# Nanobody design against an Aeromonas Hpt domain-containing protein

Target sequence: GISWLTLFGDEEVARSMAREYLEANRQDGEDMMLALARQDTQALVETAHRIKGAARMVGQQALATEAAQLEAAARLKQLDRLDELGQTVQALMDAIRGEMELWLDE

Starting nanobody, numbered sequentially like the target: QVQLVESGGGLVQAGGSLRLSCAASRSNLSFYTMGWYRQAPGKQRELVADIDPIGYIDYADSVKGRFTIARDNAKNTAYLQMNSLKPEDTAVYYCNAWSFLLGGSDLWGQGTQVTVSS

Predicted complex (target, then binder):
Amino acid sequence: GISWLTLFGDEEVARSMAREYLEANRQDGEDMMLALARQDTQALVETAHRIKGAARMVGQQALATEAAQLEAAARLKQLDRLDELGQTVQALMDAIRGEMELWLDE
Amino acid sequence: QVQLVESGGGLVQAGGSLRLSCAASRSNLSFYTMGWYRQAPGKQRELVADIDPIGYIDYADSVKGRFTIARDNAKNTAYLQMNSLKPEDTAVYYCNAWSFLLGGSDLWGQGTQVTVSS
């Protein structure tokens, strides 16, 4: 589950935080894809670090793990790996966004 | 406006220690990830350490085992204990706070110089 929801108190607070996460998730995805297109490894390091941190706060271990791999590959300038890792991170971000949108509709 | 105020930098001999502090002036940063980046002349800024609101910590490989980050949410302050300092640690250290909650915006301190002499 999303452990930070119990940290923030009632369900309405948790839903407000989830809406903010959805916006950050969308923006970070756009930032990541731009950095990939430019082969801007410094921007990828920074964006992947944020994706990893936000994912941990909402209890999304798989996304955090993949973002950490993208962050490390970008830091090491392993250019051959960045597109595949980026697509994996984006797919997980899309899935989490869809799941959270369904939860917010309840 | 929120300002981050850094302190604790200075000149120290190799092998010595320094403790950096970063305090927020007006806002509750308990939901922010707080940490330090550093930049040496001619190099890109790099993450040194950060600590998120639930206590998860990241360190740069080059500082693991020597630096310790902690936070005190009641004082709105983060601390970086730097032990076994090396000349390679010489840089300007910038406090940083960020959160996805406020549009993902960063807050940056003005920086404090750390100089480690051999």

All structures and outcomes here are computed rather than measured, with each swap's effect inferred from a model of the complex.

## Contacts across the CDR loops

Would swapping the binder's phenylalanine 31 to leucine and isoleucine 54 to leucine change predicted binding relative to the parent, the best design so far? No, it is essentially the same, and the parent stays. In CDR1, Leu31 loses the ring's contact with target Phe8. In CDR2, Leu54 settles against target Met57, where Ile54 only grazes Leu7 and Arg56. These changes may be minor, or may cancel.

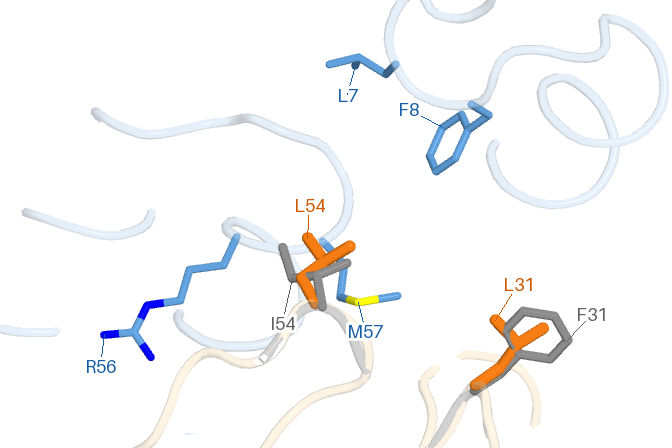
Phenylalanine 31 to leucine and isoleucine 54 to leucine near target Leu7, Phe8, Arg56 and Met57, with old side chains gray, new ones orange and target residues blue. Each close-up shows one of several predicted models, with close polar atoms joined by dashes; the text counts only contacts that most of the models share.

Would you agree that phenylalanine 100 to valine, in CDR3, makes a better binder? The prediction disagrees: it is far worse, with no reliable pose. Phe100 lies against target Glu20, Tyr21, Ala24, Ala54 and Met57, and valine is probably too short to fill this largely nonpolar site.

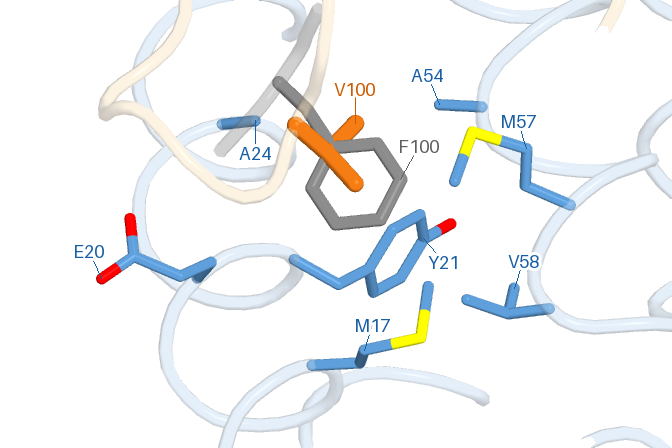
Phenylalanine 100 to valine amid target Tyr21, Ala24, Ala54 and Met57.

Does the variant with aspartate 58 to glycine and aspartate 106 to glutamate retain less affinity? Yes, far less is predicted, and the model cannot place it with confidence. In the parent, Asp58 of CDR2 touches target His49 and forms salt bridges with Lys52 and Arg56, while Asp106 of CDR3 pairs with target Arg50. Glycine removes a charge that glutamate keeps, making position 58 the likelier cause.

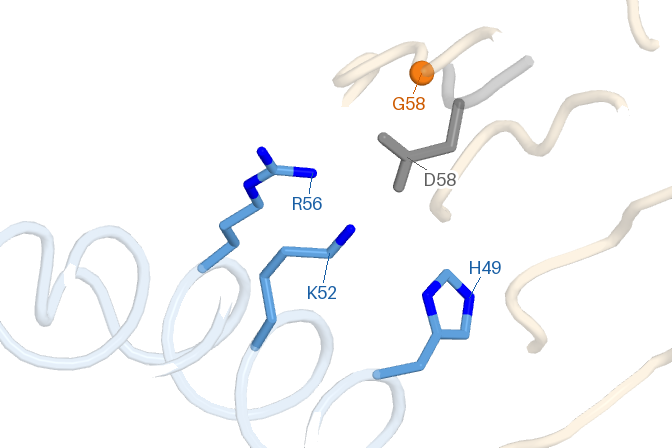
Aspartate 58 to glycine beside target His49, Lys52 and Arg56.

What happens with leucine 101 to serine, glycine 104 to histidine and aspartate 106 to glutamate, all in CDR3? Predicted binding stays put, and the parent is kept. Ser101 gives up leucine's packing on target Met17 and Glu20, though Phe100 picks up Met17. His104 finds no steady partner. Glu106 keeps the salt bridge to target Arg50, which again points to Asp58 in the previous round.

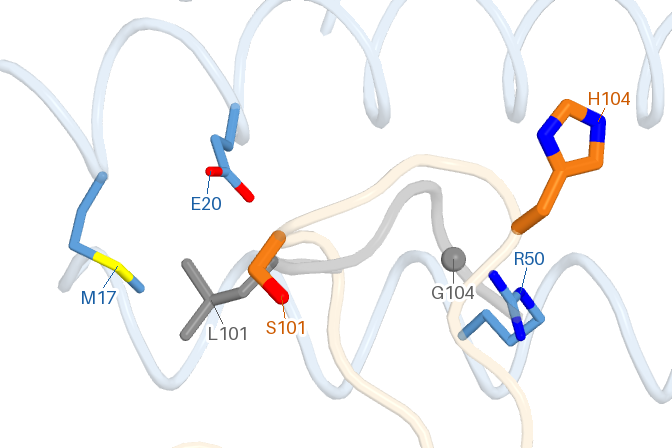
Leucine 101 to serine and glycine 104 to histidine near target Met17, Glu20 and Arg50.

Would aspartate 58 to leucine, alone, change how the binder holds the target? Yes, predicted binding is far weaker, with no dependable pose. Leucine is close to aspartate in size but cannot pair with target Lys52 and Arg56, suggesting that bulk cannot replace charge here.

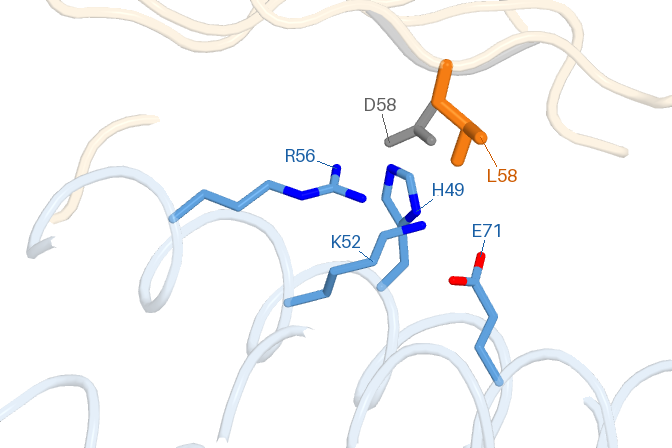
Aspartate 58 to leucine, laid onto the parent's pose, near target His49, Lys52, Arg56 and Glu71.

Is it fair to claim that leucine 102 to proline improves on the parent? No, it is predicted to bind worse. Leu102 only brushes target Glu20, whereas Pro102 rests on Glu20 and Glu23, and Phe100 gains Met17. The added contacts do not explain the loss; proline may restrict the CDR3 backbone unfavorably.

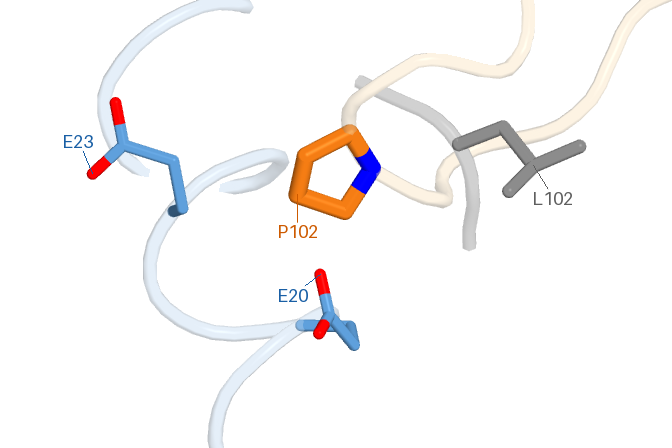
Leucine 102 to proline beside target Glu20 and Glu23.

Do tryptophan 98 to valine and phenylalanine 100 to isoleucine leave less affinity? Yes, much less is predicted, and the pose becomes uncertain. Trp98 covers target Arg50 and Gly53, while Phe100 fills the site around Ala54 and Met57. Smaller branched side chains probably cannot replace these broad rings, although this round does not isolate either swap.

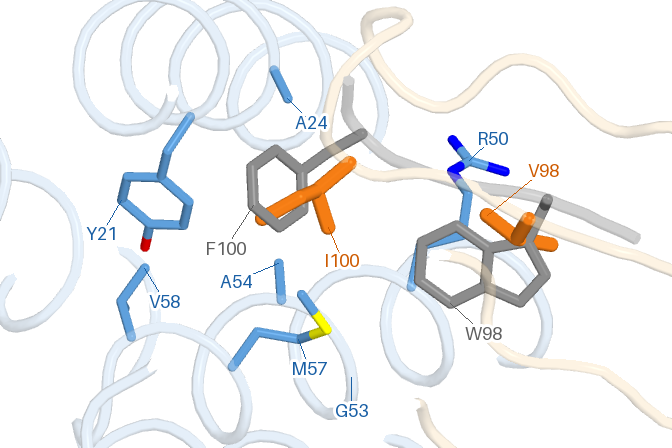
Tryptophan 98 to valine and phenylalanine 100 to isoleucine near target Tyr21, Arg50, Gly53, Ala54 and Met57.

How does binding respond to phenylalanine 31 to lysine with proline 53 to valine? It is predicted to fall. Lys31 loses the contact with target Phe8, while Val53 touches target Met57 as proline does. Since Leu31 also lost Phe8 without an overall cost, the new charge or the loss of proline's rigidity in CDR2 may matter.

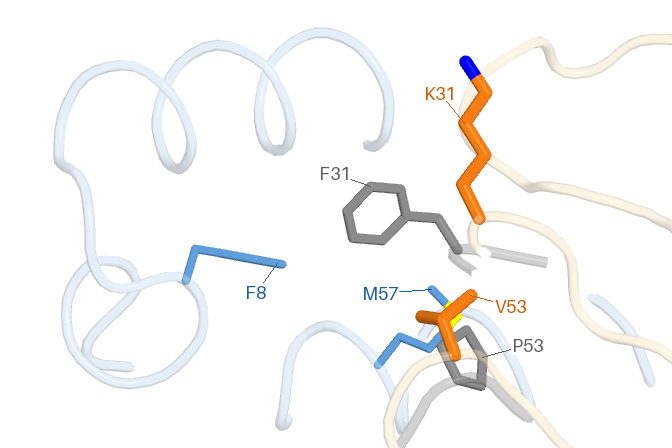
Phenylalanine 31 to lysine and proline 53 to valine near target Phe8 and Met57.

## CDR3 near target Glu20, and CDR2 near target His49

Would leucine 101 to arginine make any difference? Yes, predicted binding is stronger, and this becomes the parent. Arginine's long chain preserves the packing on target Met17 and Glu20, and its positive tip adds a salt bridge to Glu20. That plausibly outweighs the lost contact between framework Leu47 and target His49.

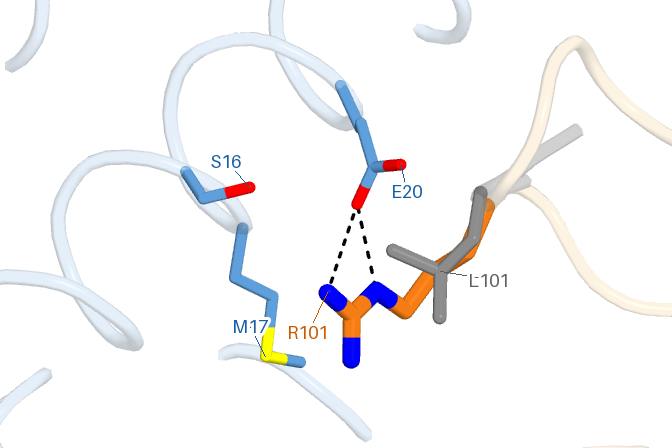
Leucine 101 to arginine beside target Ser16, Met17 and Glu20.

Aspartate 52 to phenylalanine with aspartate 58 to proline makes a better binder: agree or disagree? Disagree; it is predicted to be far worse, and no pose is trustworthy. Asp52 only skims target Arg56, but Asp58 bridges to both Lys52 and Arg56. Losing that charge could suffice, though the added ring and proline may also disturb CDR2.

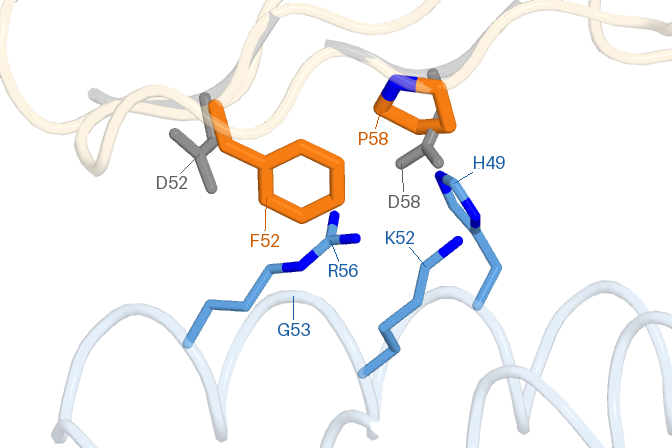
Aspartate 52 to phenylalanine and aspartate 58 to proline, laid onto the parent's pose, near target His49, Lys52, Gly53 and Arg56.

Is affinity lower with aspartate 50 to histidine and leucine 102 to asparagine? Yes, far lower in the prediction, which finds no convincing pose. Asp50 in CDR2 hydrogen-bonds to target His49, and Leu102 now bonds to target Glu20 through its backbone. Asparagine could keep a backbone bond, so the bulkier His50 is the likelier, though unproven, cause.

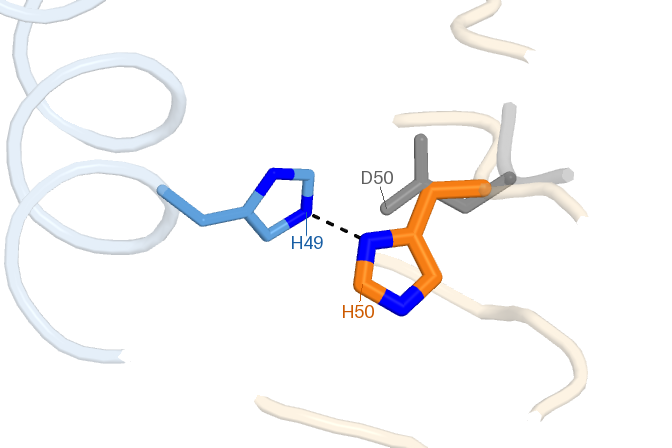
Aspartate 50 to histidine beside target His49.

## CDR3 along the target helix from Met17 to Asp31

What does glycine 103 to tyrosine do to binding? The prediction hardly moves, so the parent stays. Glycine has no steady partner, whereas Tyr103 lies on target Ala24 and Gln27 and hydrogen-bonds to Asp31. Binder Leu47 also regains target His49, and Ile54 reaches Met57. The contacts do not explain why this brings no gain.

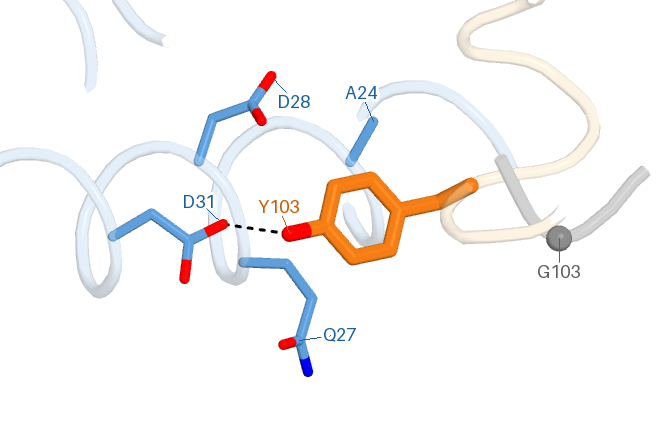
Glycine 103 to tyrosine near target Ala24, Gln27, Asp28 and Asp31.

Would arginine 101 to alanine, leucine 102 to tyrosine and glycine 103 to tyrosine together alter binding? Yes, it is predicted to strengthen, and all three carry forward. Ala101 surrenders the salt bridge but still touches target Met17. Tyr102 covers Met17 and Glu20, while Tyr103 lies along Ala24, Gln27 and Asp31, hydrogen-bonding to the last.

Elsewhere, Phe100 leaves target Glu20 and Tyr21, and binder Phe31, Leu47 and Ile54 gain contacts. Tyr103 alone made no difference, so the benefit probably depends on one or both neighboring swaps.

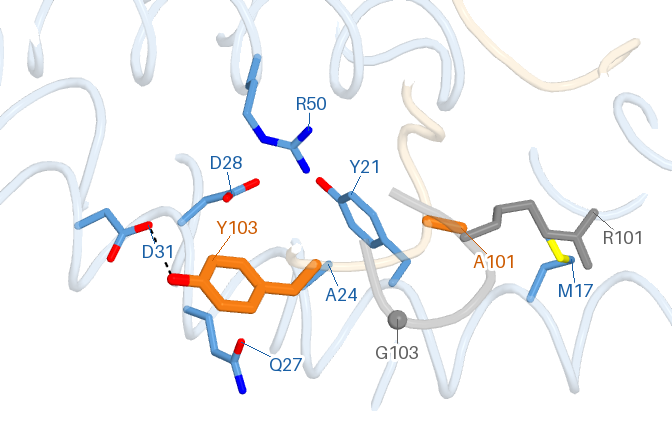
Arginine 101 to alanine and glycine 103 to tyrosine near target Met17, Tyr21, Ala24, Gln27 and Asp31.

Can we claim that tyrosine 103 to histidine with aspartate 106 to histidine beats this parent? No, predicted binding is far worse. His103 loses tyrosine's contacts and merely brushes target Glu20, and His106 loses the salt bridge to Arg50. Phe100 also shifts from target Trp4 and Phe8 back to Glu20 and Tyr21. Either swap could be responsible.

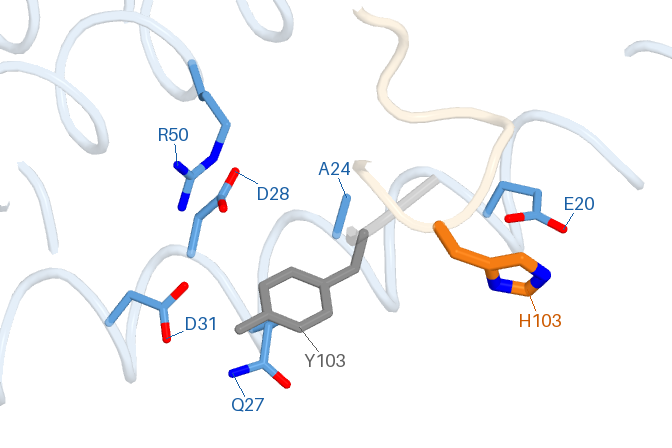
Tyrosine 103 to histidine near target Glu20, Ala24, Gln27, Asp31 and Arg50.

## The target's Arg56 face and the neighboring helices

Do phenylalanine 31 to asparagine, aspartate 52 to methionine and tyrosine 102 to tryptophan reduce affinity? Yes, the model predicts less. Met52 lies against target Gly53, Arg56 and Met57, more closely than aspartate. However, Asn31 loses target Phe8, Trp102 loses Met17 and Glu20, and Phe100 again leaves Trp4 and Phe8. These losses seem to outweigh the new packing.

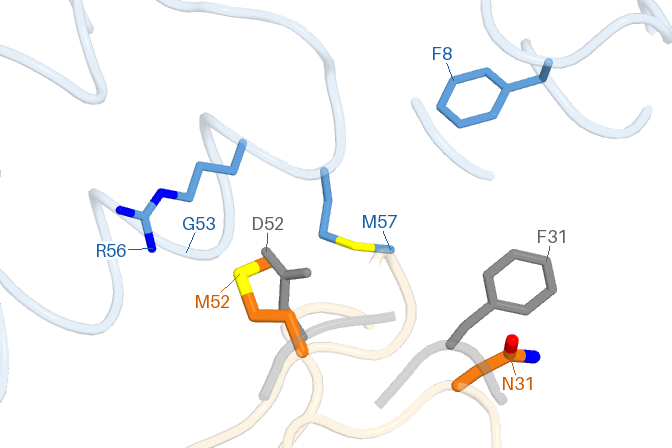
Phenylalanine 31 to asparagine and aspartate 52 to methionine near target Phe8, Gly53, Arg56 and Met57.

What follows from aspartate 58 to glutamate with serine 99 to lysine? Predicted binding drops sharply. Glu58 keeps the salt bridges to target Lys52 and Arg56, but loses His49 and comes close to the like charge of Glu71. Lys99 in CDR3 pairs with target Glu20, where serine only grazes Arg50, and Phe100 slips off Trp4 and Phe8. Repulsion or a shifted loop could each be costly, despite the added salt bridge.

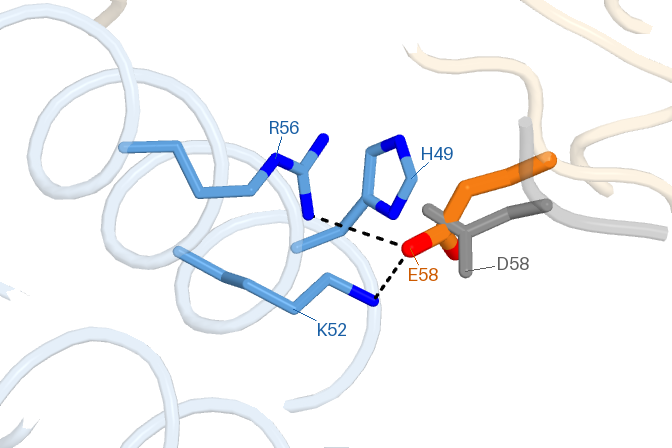
Aspartate 58 to glutamate beside target His49, Lys52 and Arg56.

Would tyrosine 103 to aspartate with serine 105 to asparagine bind any differently? Yes, far more weakly, as modelled. Position 105 has no steady partner before or after. Asp103 loses all of tyrosine's contacts, perhaps repelled by the acidic target surface around Asp31. Trp98 also loses target Gly53, and Phe100 loses Phe8 and Val58.

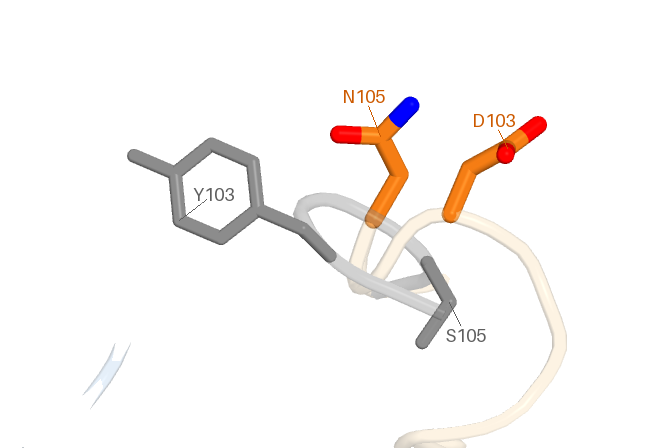
Tyrosine 103 to aspartate and serine 105 to asparagine, with the parent laid onto the new pose and no target residue near enough to draw.

Would you agree that tyrosine 56 to histidine with serine 99 to histidine makes a better binder? The prediction agrees, and this becomes the parent. His56 in CDR2 rests on target Arg56, as tyrosine does. His99 reaches target Met17, while Ala101 moves from Met17 to Tyr21. A closer CDR3 fit is a plausible reason, but neither swap is tested alone.

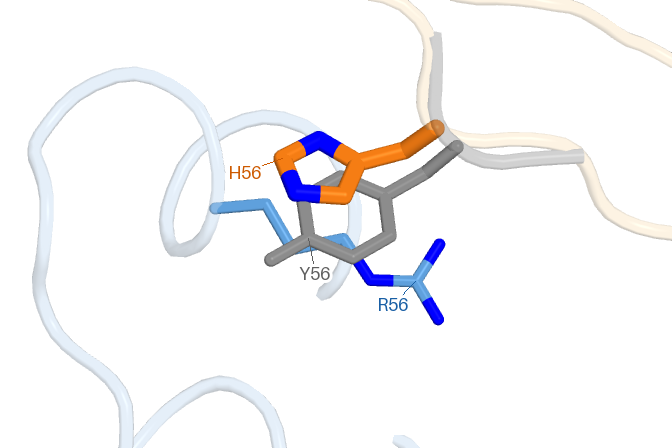
Tyrosine 56 to histidine beside target Arg56.

Does tyrosine 103 to lysine leave less affinity? Yes, less is predicted, and the parent stands. Lys103 keeps target Gln27 but loses Ala24 and the hydrogen bond to Asp31, forming no salt bridge in return. Although Phe100 regains Tyr21 and Ala101 regains Met17, this loop appears to prefer tyrosine's ring and hydroxyl to a positive charge.

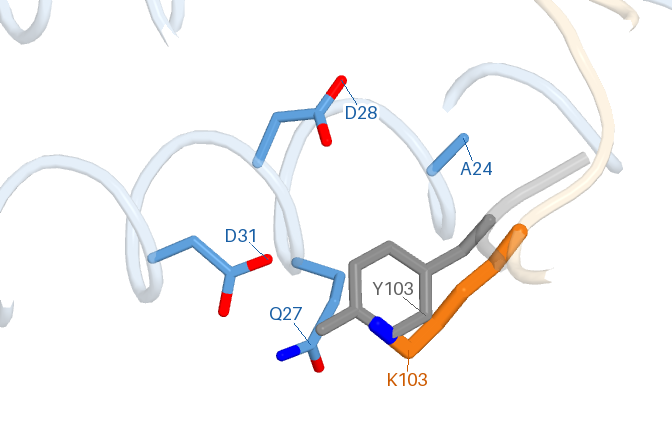
Tyrosine 103 to lysine near target Ala24, Gln27, Asp28 and Asp31.

## The whole interface

The best design carries His56, His99, Ala101, Tyr102 and Tyr103. It is predicted to bind far better than the start, with a confidently modelled interface.

Its sequence: QVQLVESGGGLVQAGGSLRLSCAASRSNLSFYTMGWYRQAPGKQRELVADIDPIGHIDYADSVKGRFTIARDNAKNTAYLQMNSLKPEDTAVYYCNAWHFAYYGSDLWGQGTQVTVSS

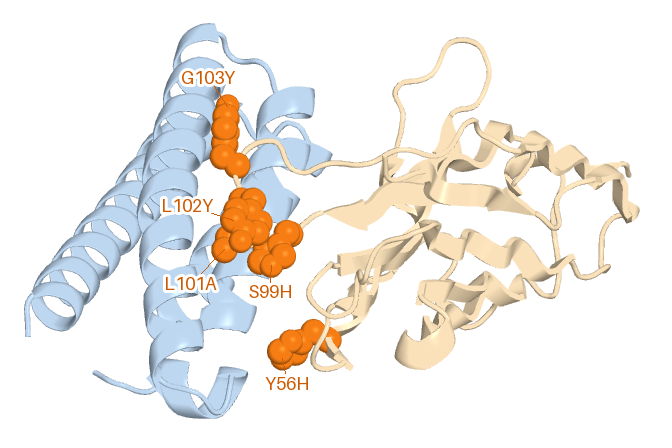
The final complex, with the target pale blue, the binder pale orange and side chains that differ from the start as orange spheres.

The predictions favor a large aromatic side chain at binder position 100, where phenylalanine ends up against target Phe8, Ala54, Met57 and Val58. They also favor the short acid Asp58 facing target Lys52 and Arg56. These positions have the clearest support from single swaps. Evidence from combined swaps supports keeping Trp98 over target Arg50 and Gly53, Asp50 bonded to target His49, and an acid at 106.

Along the target helix from Met17 to Asp31, the predictions favor His99, a small Ala101, and tyrosines at 102 and 103, taken together. Tyr103 adds little in the earlier loop, yet every variant that replaces it in the later one fares worse. At the edges, the favored design keeps Phe31 on target Phe8, Pro53 and Ile54 on Met57, and a ring at 56 against Arg56.

The predictions argue against shrinking Phe100, removing the charge at 58, putting proline at 102, and replacing Tyr103 with a charged residue. Lengthening Asp58 toward target Glu71 is also suspect. Extra contacts or salt bridges alone do not ensure better predicted binding, so each swap needs judging together with its neighbors.